The target is a GCN5-related N-acetyltransferase from Methylocella silvestris.

Target sequence: MLRDIERSEIFVADLDDVVIGMAAIELFDEPAYQGAEPRQRACVMAIAVAEAHRRQGVATRLMQHVMDWLKTSEVVSIGLYVRAGNDGARGFYEKMGFEVEALAMQRLL

Starting nanobody (numbered sequentially, like the target): EVQLVESGGGLVQPGGSLRLSCAASGSISGINFMAWYRQAPGKGRELVAGILSSGRTVYADSVKGRFTISRDNAKNTLYLQMNSLRPEDTAVYYCAFYAPGGDGPFDDVYWGQGTLVTVSS

This is the structural model for those sequences.
């Protein structure tokens, strides 16, 4: 099966001719491990659900479509960034199966 | 409150060109994604083109090769150059900016009021 994956894709949810949600996904190449093939990873670059439609499963359905799309590809993971202290976002994504991979630390000068 | 204002719409003959602009009133920090959507009478609103903070662009298949999206980050302004216009491009065009919200997993979205593009002889 021939598969052609663009480096970015936008997923849109509508209800009654109104856009109520979206997810923007970008693919990027991961450097190959020694002796291994190069791999691609996906990143959620933007995600939005209209306030009036939150808590109705819109984001879950959008992400399910993203996951289904990724299953037809050679992408090995999907990631995103959550600011420190944003417990709501962290909890939401943990329920969807995301785990913390790394923490970025800074010292202001 | 941030407001988006579209401009550049109008009446044009098939094969013509228009350039849409979308400017933000006020400051938006950390824009993740900017897009043009359109809605023809009696139809749903569809994505036309988008541009990510990385600069990567996406286009609906129906406009690839004819439309070009671009942005001016210093002015928080989004553009859509529309060439080789066809009657089926007739629609109200909306811009949308997506930026980090407060707490929670979702960006805030800012919509313009729309600008009408009519392609007719």
């Amino acid at each position: 099966m021939l598969r052609d994956i663009e480096r970015s894709e936008i997923f849109v949810a509508d209800l009654d001719d109104v856009v109520i949600g979206m997810a923007a996904i970008e693919l990027f190449d991961e450097p190959a491990y020694q002796g291994a093939e190069p791999r691609q990873r996906a990143c959620v670059m933007a995600i939005a659900v209209a306030e009036a439609h939150r808590r109705q499963g819109v984001a879950t359905r959008l992400m399910q479509h993203v996951m289904d799309w990724l299953k037809t590809s050679e992408v090995v993971s999907i990631g995103l960034y959550v600011r420190a202290g944003n417990d709501g976002a962290r909890g939401f994504y943990e329920k969807m199966g995301f785990e913390v991979e790394a923490l970025a630390m800074q010292r202001l000068l | 409150e941030v407001q988006l204002v579209e401009s550049g719409g109008g009446l044009v003959q098939p094969g013509g060109s228009l350039r849409l602009s979308c400017a933000a009133s006020g400051s938006i920090s950390g824009i993740n994604f900017m897009a043009w959507y359109r809605q023809a009478p009696g139809k749903g609103r569809e994505l036309v083109a988008g541009i990510l903070s990385s600069g990567r662009t996406v286009y609906a298949d129906s406009v690839k090769g004819r439309f070009t999206i671009s942005r001016d980050n210093a002015k928080n302004t989004l553009y859509l150059q529309m060439n080789s216009l066809r009657p089926e491009d007739t629609a109200v065009y909306y811009c949308a900016f997506y930026a980090p919200g407060g707490d929670g997993p979702f960006d805030d979205v800012y919509w313009g009021q729309g600008t009408l593009v009519t392609v007719s002889s």

All structures are computed, and every effect on binding is a prediction drawn from a structure model's scoring of the interface, not a measurement.

The first trial, L52S/R56N in CDR2, is superior to the starting design by the score. Binder Leu52 lies against target Glu26 and Met45; serine keeps the Met45 contact and hydrogen-bonds to Glu26. Asn56 also bonds to Glu26, replacing an arginine that sits close to the like-charged target Arg7. Relief of that repulsion may help, although the mutations are not separated. This design becomes the reference.

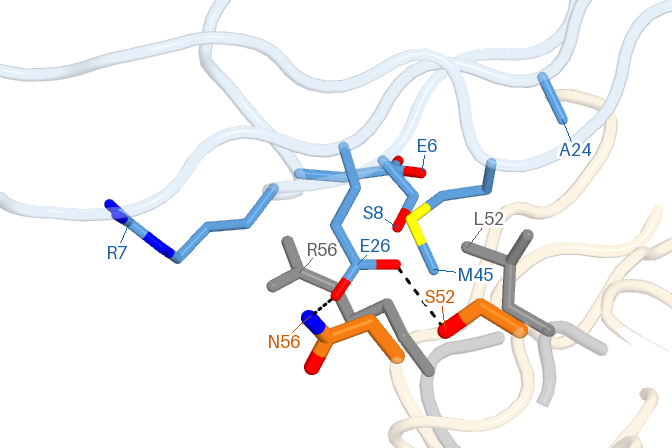
L52S/R56N near target Arg7, Glu26 and Met45, with old side chains gray, new ones orange and target residues blue, as in all close-ups. Here and below, any dashes link polar atoms that lie close in one sampled model; a bond that most other predictions lack is treated as absent in the text.

D103H/G104T, in CDR3, is inferior to the reference by the score. Binder residue 103 only grazes the target in either form, and Thr104 retains glycine's backbone hydrogen bond to target Asn86. Nearby loop residues gain backbone bonds, while binder Asn32 loses one to target Met45. These contacts do not readily explain the decline.

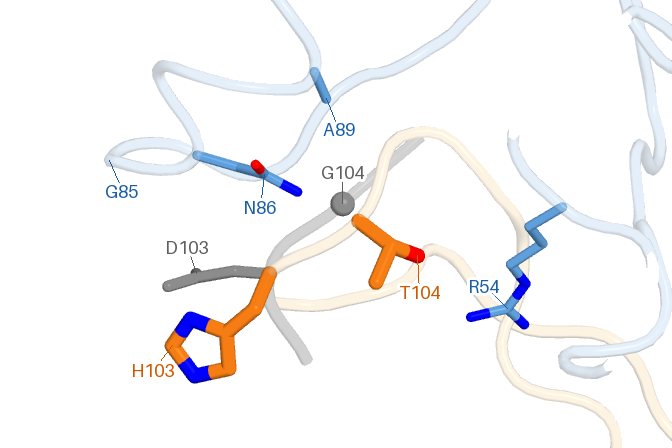
D103H/G104T beside target Gly85, Asn86 and Ala89.

By the score, S52F is superior. The binder gives up serine's hydrogen bond to target Glu26, but the phenyl ring spreads across target Ser8, Ala24, Ile25, Glu26 and Met45. Covering this strand surface is apparently worth more than the polar contact. The mutation is carried into the reference.

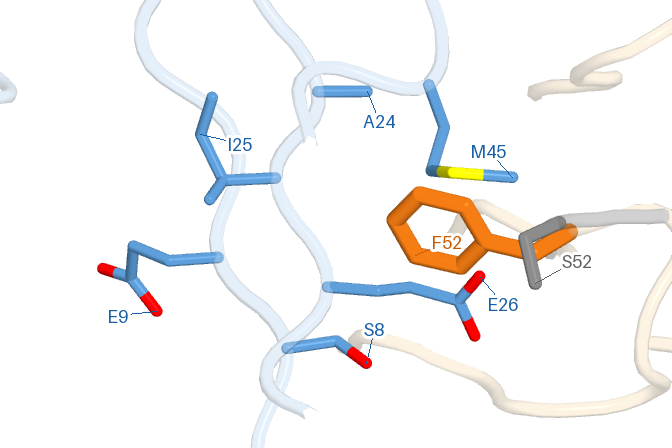
S52F among target Ser8, Ala24, Ile25, Glu26 and Met45.

The next trial pairs F33I in CDR1 with D107N in CDR3 and is superior by the score. Binder Phe33 touches target Ile10, Met22 and Ala24, whereas isoleucine touches only Ala24. However, binder Phe52 now reaches Ile10, and framework Tyr37 and Leu47 reach target Val12, suggesting that the surfaces settle together differently. Asn107 preserves aspartate's hydrogen bonds to the backbone of target Ile47, without the charge, and its packing shifts to Ala46. Both mutations join the reference, their separate contributions unknown.

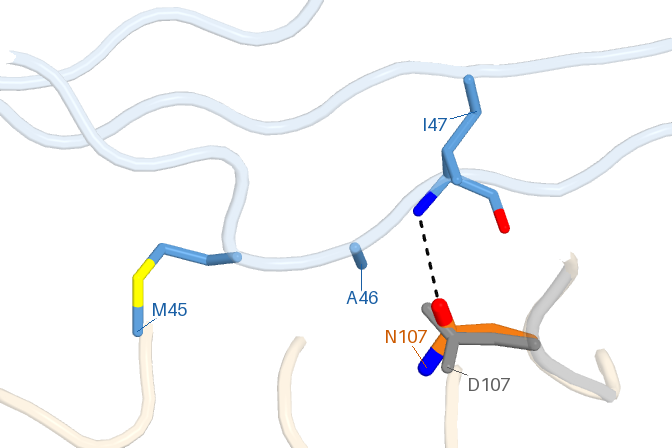
D107N next to target Met45, Ala46 and Ile47.

I33G proves far inferior by the score. Binder Ile33 rests on target Ala24, and with glycine the model cannot place the nanobody reliably. Removing the side chain may leave a hydrophobic gap or loosen CDR1.

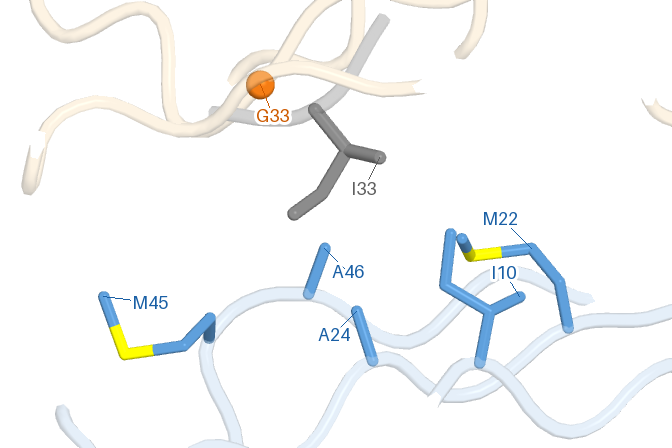
I33G facing target Ile10, Met22 and Ala24.

With N107Q, the score is essentially unchanged. The longer binder side chain loses its hydrogen bond to the backbone of target Ile47 but packs against both Ala46 and Ile47, and the main-chain pairing with Ile47 survives. The side-chain bond therefore seems replaceable. The reference keeps Asn107.

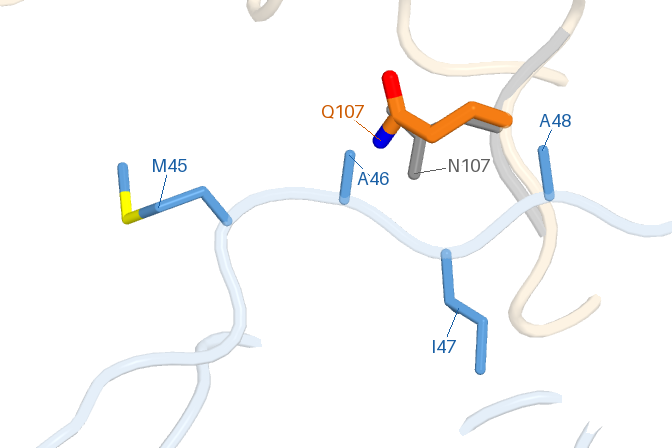
N107Q alongside target Ala46, Ile47 and Ala48.

N32F/V58L, spanning CDR1 and CDR2, is inferior by the score. Binder Phe32 packs against target Ala46, which asparagine only brushes, and Leu58 covers the same target residues as valine, Ser8, Glu9 and Ile10. Elsewhere, binder Ile33 loses target Ala24, binder Leu47 loses target Val12, and the framework's hydrogen bonds to target Asp17 rearrange. The added bulk may disturb the overall fit.

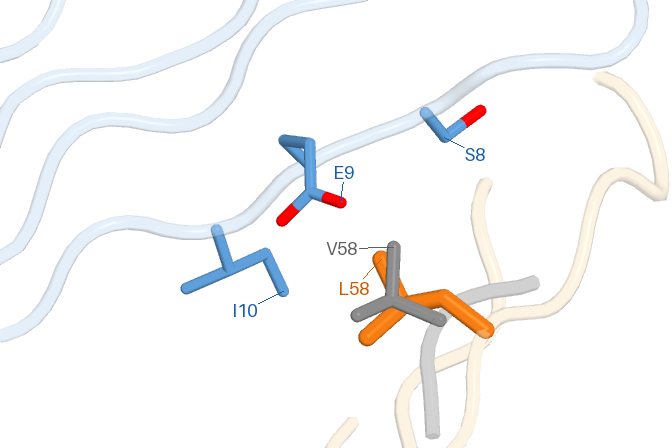
V58L over target Ser8, Glu9 and Ile10.

For N56K/Y98W, the result is far inferior by the score. Binder Lys56 turns a hydrogen bond to target Glu26 into a salt bridge, and Trp98 in CDR3 contacts target Met22 and Ala48 as tyrosine does. Yet binder Tyr37 and Leu47 lose target Val12, and binder Phe106 loses target Phe92. The larger ring may pry the surfaces apart, though lysine could share the blame.

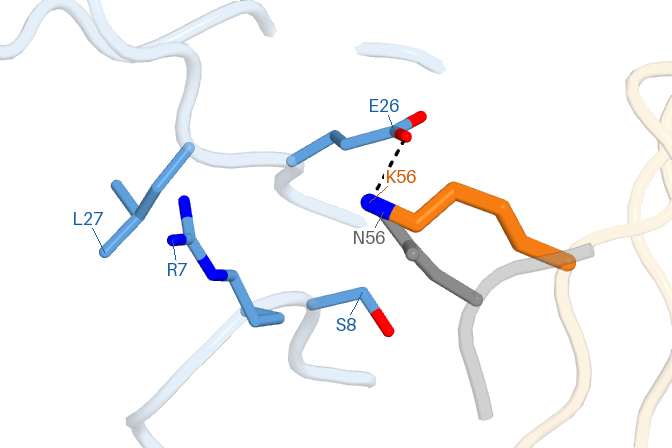
N56K near target Arg7, Ser8 and Glu26.

The CDR2 pair F52N/N56G is far inferior to the reference by the score. Binder Asn52 hydrogen-bonds to target Ser8 and Glu26 but abandons the ring's contacts with Ile10, Ala24, Ile25 and Met45. Gly56 forfeits the hydrogen bond to Glu26 and scarcely reaches the target. Lost nonpolar coverage is a likely cause, perhaps compounded by a more flexible loop.

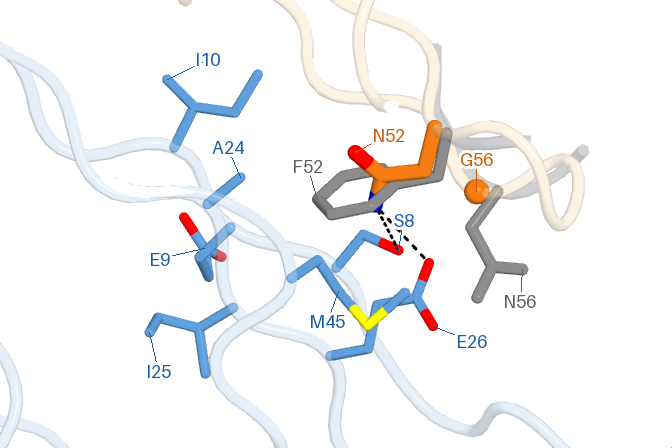
F52N/N56G by target Ser8, Ile10, Ala24, Glu26 and Met45.

N32R leaves the score about level. Where binder Asn32 is only marginally in contact, arginine lies against target Met45 and hydrogen-bonds to its backbone; binder Pro105 also gains a bond to target Tyr93. The flexibility and desolvation cost of a long charged side chain may offset these gains. The mutation is not retained.

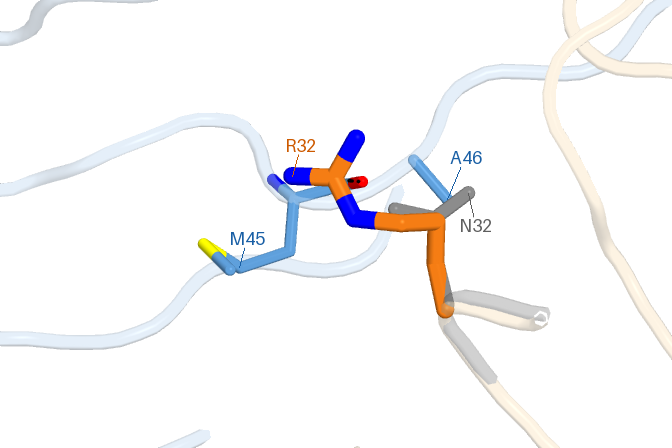
N32R beside target Met45 and Ala46.

The combination S54N/Y98W is far inferior by the score. In the reference, binder Ser54 in CDR2 hydrogen-bonds to target Glu26, and Tyr98 sits against target Met22 and Ala48. The variant has no dependable predicted pose, so its contacts cannot be read. Tryptophan 98 is common to this large decline and an earlier one, which casts suspicion on it without isolating it.

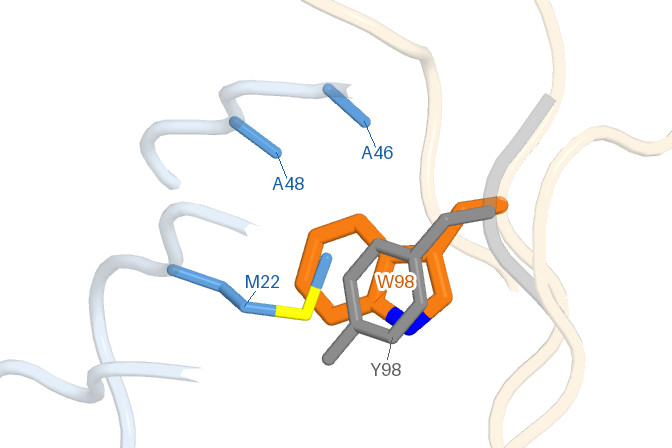
Y98W near target Met22, Ala46 and Ala48.

G104F/F106L, in CDR3, comes out inferior by the score. Binder Phe104 trades glycine's backbone hydrogen bond to target Asn86 for packing on Asn86, Gly88 and Ala89. Leu106 holds target Ile47, Val49 and Arg54 but falls short of the helix residues Ala59 and Phe92, which phenylalanine reaches. A less completely filled pocket may account for the result, despite a new salt bridge between binder Asp103 and target Arg54.

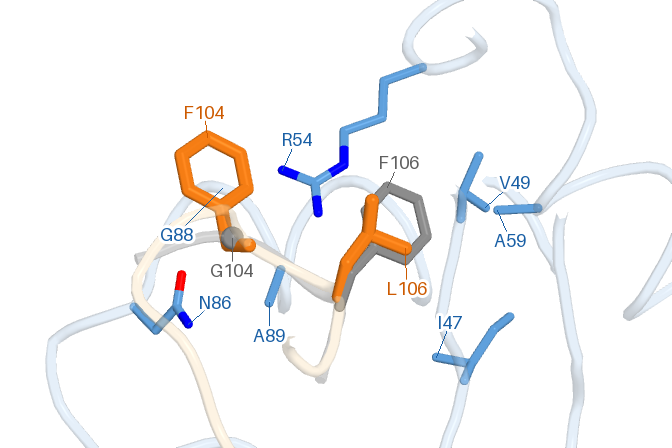
G104F/F106L among target Ile47, Val49, Arg54, Ala59, Asn86 and Ala89.

By the score, S54K/Y98F is far inferior. Lysine replaces the binder serine that bonds to target Glu26, and the ring facing target Met22 and Ala48 loses its hydroxyl. The model finds no convincing arrangement of the complex. Phenylalanine is smaller than tyrosine, so excess bulk at position 98 cannot explain this result; the hydroxyl may matter, or Lys54 may be responsible.

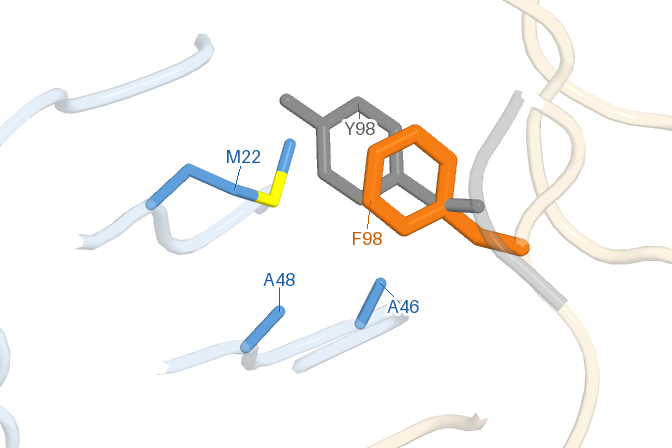
Y98F facing target Met22, Ala46 and Ala48.

N32V makes no appreciable difference to the score. Like asparagine, the binder's valine only skims target Met45 and Ala46, and a new backbone bond from framework Gly44 to target Asp17 brings no evident benefit. Position 32 appears peripheral, and the reference stands.

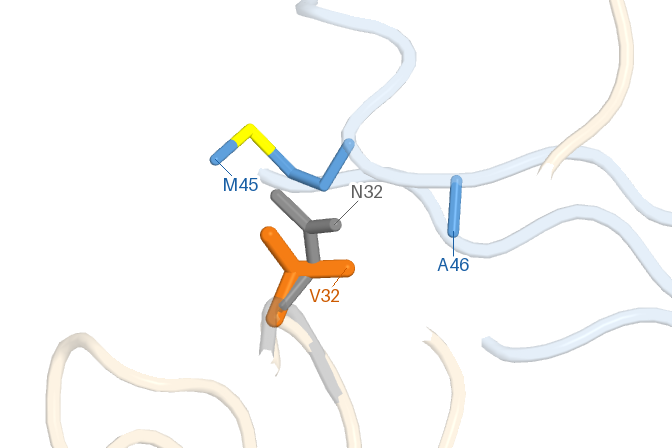
N32V next to target Met45 and Ala46.

S54R/N56A is on a par with the reference by the score. Both binder side chains give up their hydrogen bonds to target Glu26: the new arginine leans on target Phe28, and the alanine makes little contact. Those bonds thus seem dispensable, unless the Phe28 contact compensates. Tolerance of arginine here also points toward position 98 in the earlier paired declines. Neither mutation is adopted.

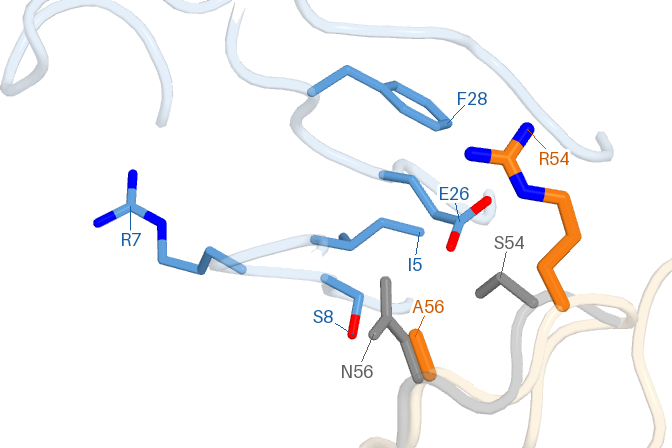
S54R/N56A near target Ser8, Glu26 and Phe28.

The trial of F52S/G104S is inferior by the score. Binder Ser52 regains a hydrogen bond to target Glu26 at the expense of the ring's broad packing, while Ser104 loses the backbone bond to target Asn86. The result agrees with the earlier preference for phenylalanine over serine at 52, although Ser104 may contribute.

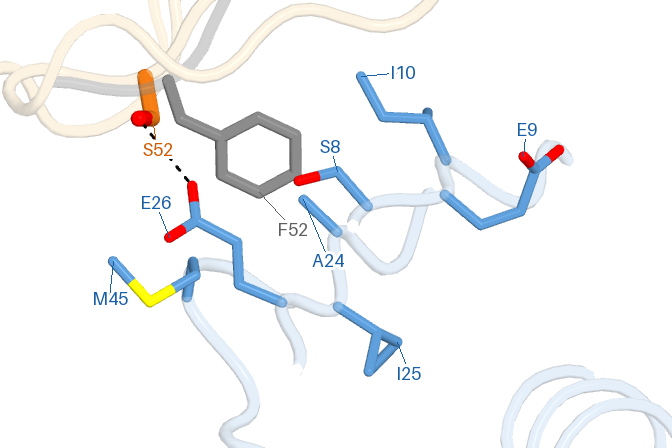
F52S over target Ser8, Ile10, Ala24, Glu26 and Met45.

F52L/P105W is inferior by the score. Binder Leu52 retains only target Glu26 and Met45. Trp105 keeps proline's contacts with target Ala89, Phe92 and Tyr93, adds Gly88 and hydrogen-bonds to Tyr93. Its binder neighbors lose ground, however: Gly104 parts from target Asn86, Phe106 from Phe92 and Asn107 from Ala46. Reduced coverage at 52 and a displaced CDR3 are both plausible causes.

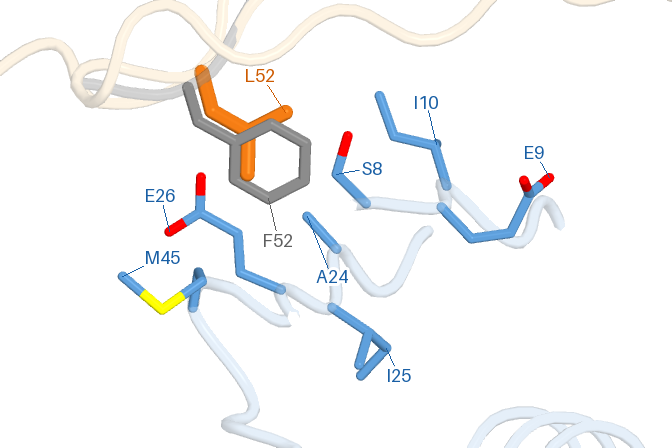
F52L among target Ser8, Ile10, Ala24, Glu26 and Met45.

The best design overall comes from the fourth trial and carries F33I/L52F/R56N/D107N relative to the start. It is far superior to the starting design by the score, and its interface is predicted with confidence.

Final sequence: EVQLVESGGGLVQPGGSLRLSCAASGSISGINIMAWYRQAPGKGRELVAGIFSSGNTVYADSVKGRFTISRDNAKNTLYLQMNSLRPEDTAVYYCAFYAPGGDGPFNDVYWGQGTLVTVSS

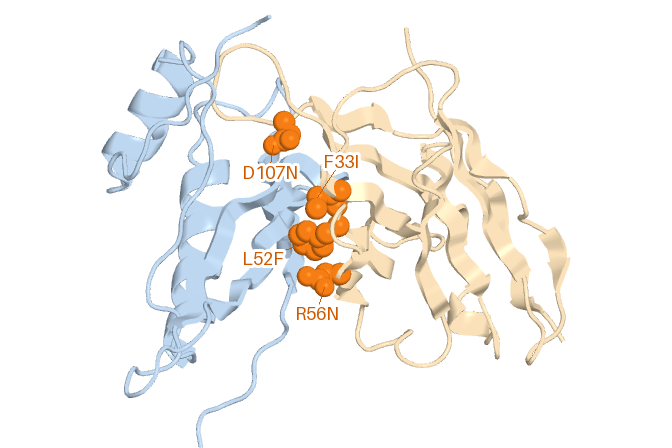
The whole final complex, with the target pale blue, the binder pale orange and side chains that differ from the start as orange spheres.

For this target, the predictions favor broad nonpolar coverage of its strands. The clearest preference is an aromatic ring at binder position 52, spanning target Ile10, Ala24 and Met45. Position 33 calls for a hydrophobic side chain, such as isoleucine, against target Ala24. Binder Val58 and framework Tyr37, Arg45, Leu47 and Trp111 extend the contact over target Ile10, Val12 and Val19.

In CDR3, the favored residues are Tyr98 against target Met22 and Ala48, Gly104 at target Asn86, Pro105 against target Ala89, Phe92 and Tyr93, and Phe106 in the pocket lined by target Ile47, Val49, Ala59 and Phe92. Evidence for these comes only from paired mutations. Either amide side chain suits position 107, whose backbone pairs with target Ile47.

Binder positions 32, 54 and 56 allow some variation, with uncharged residues favored at 56, near target Arg7. The predictions argue against glycine at 33, smaller residues at 52 or 106, replacing Tyr98, Gly104 or Pro105, and trading nonpolar packing for additional hydrogen bonds or salt bridges.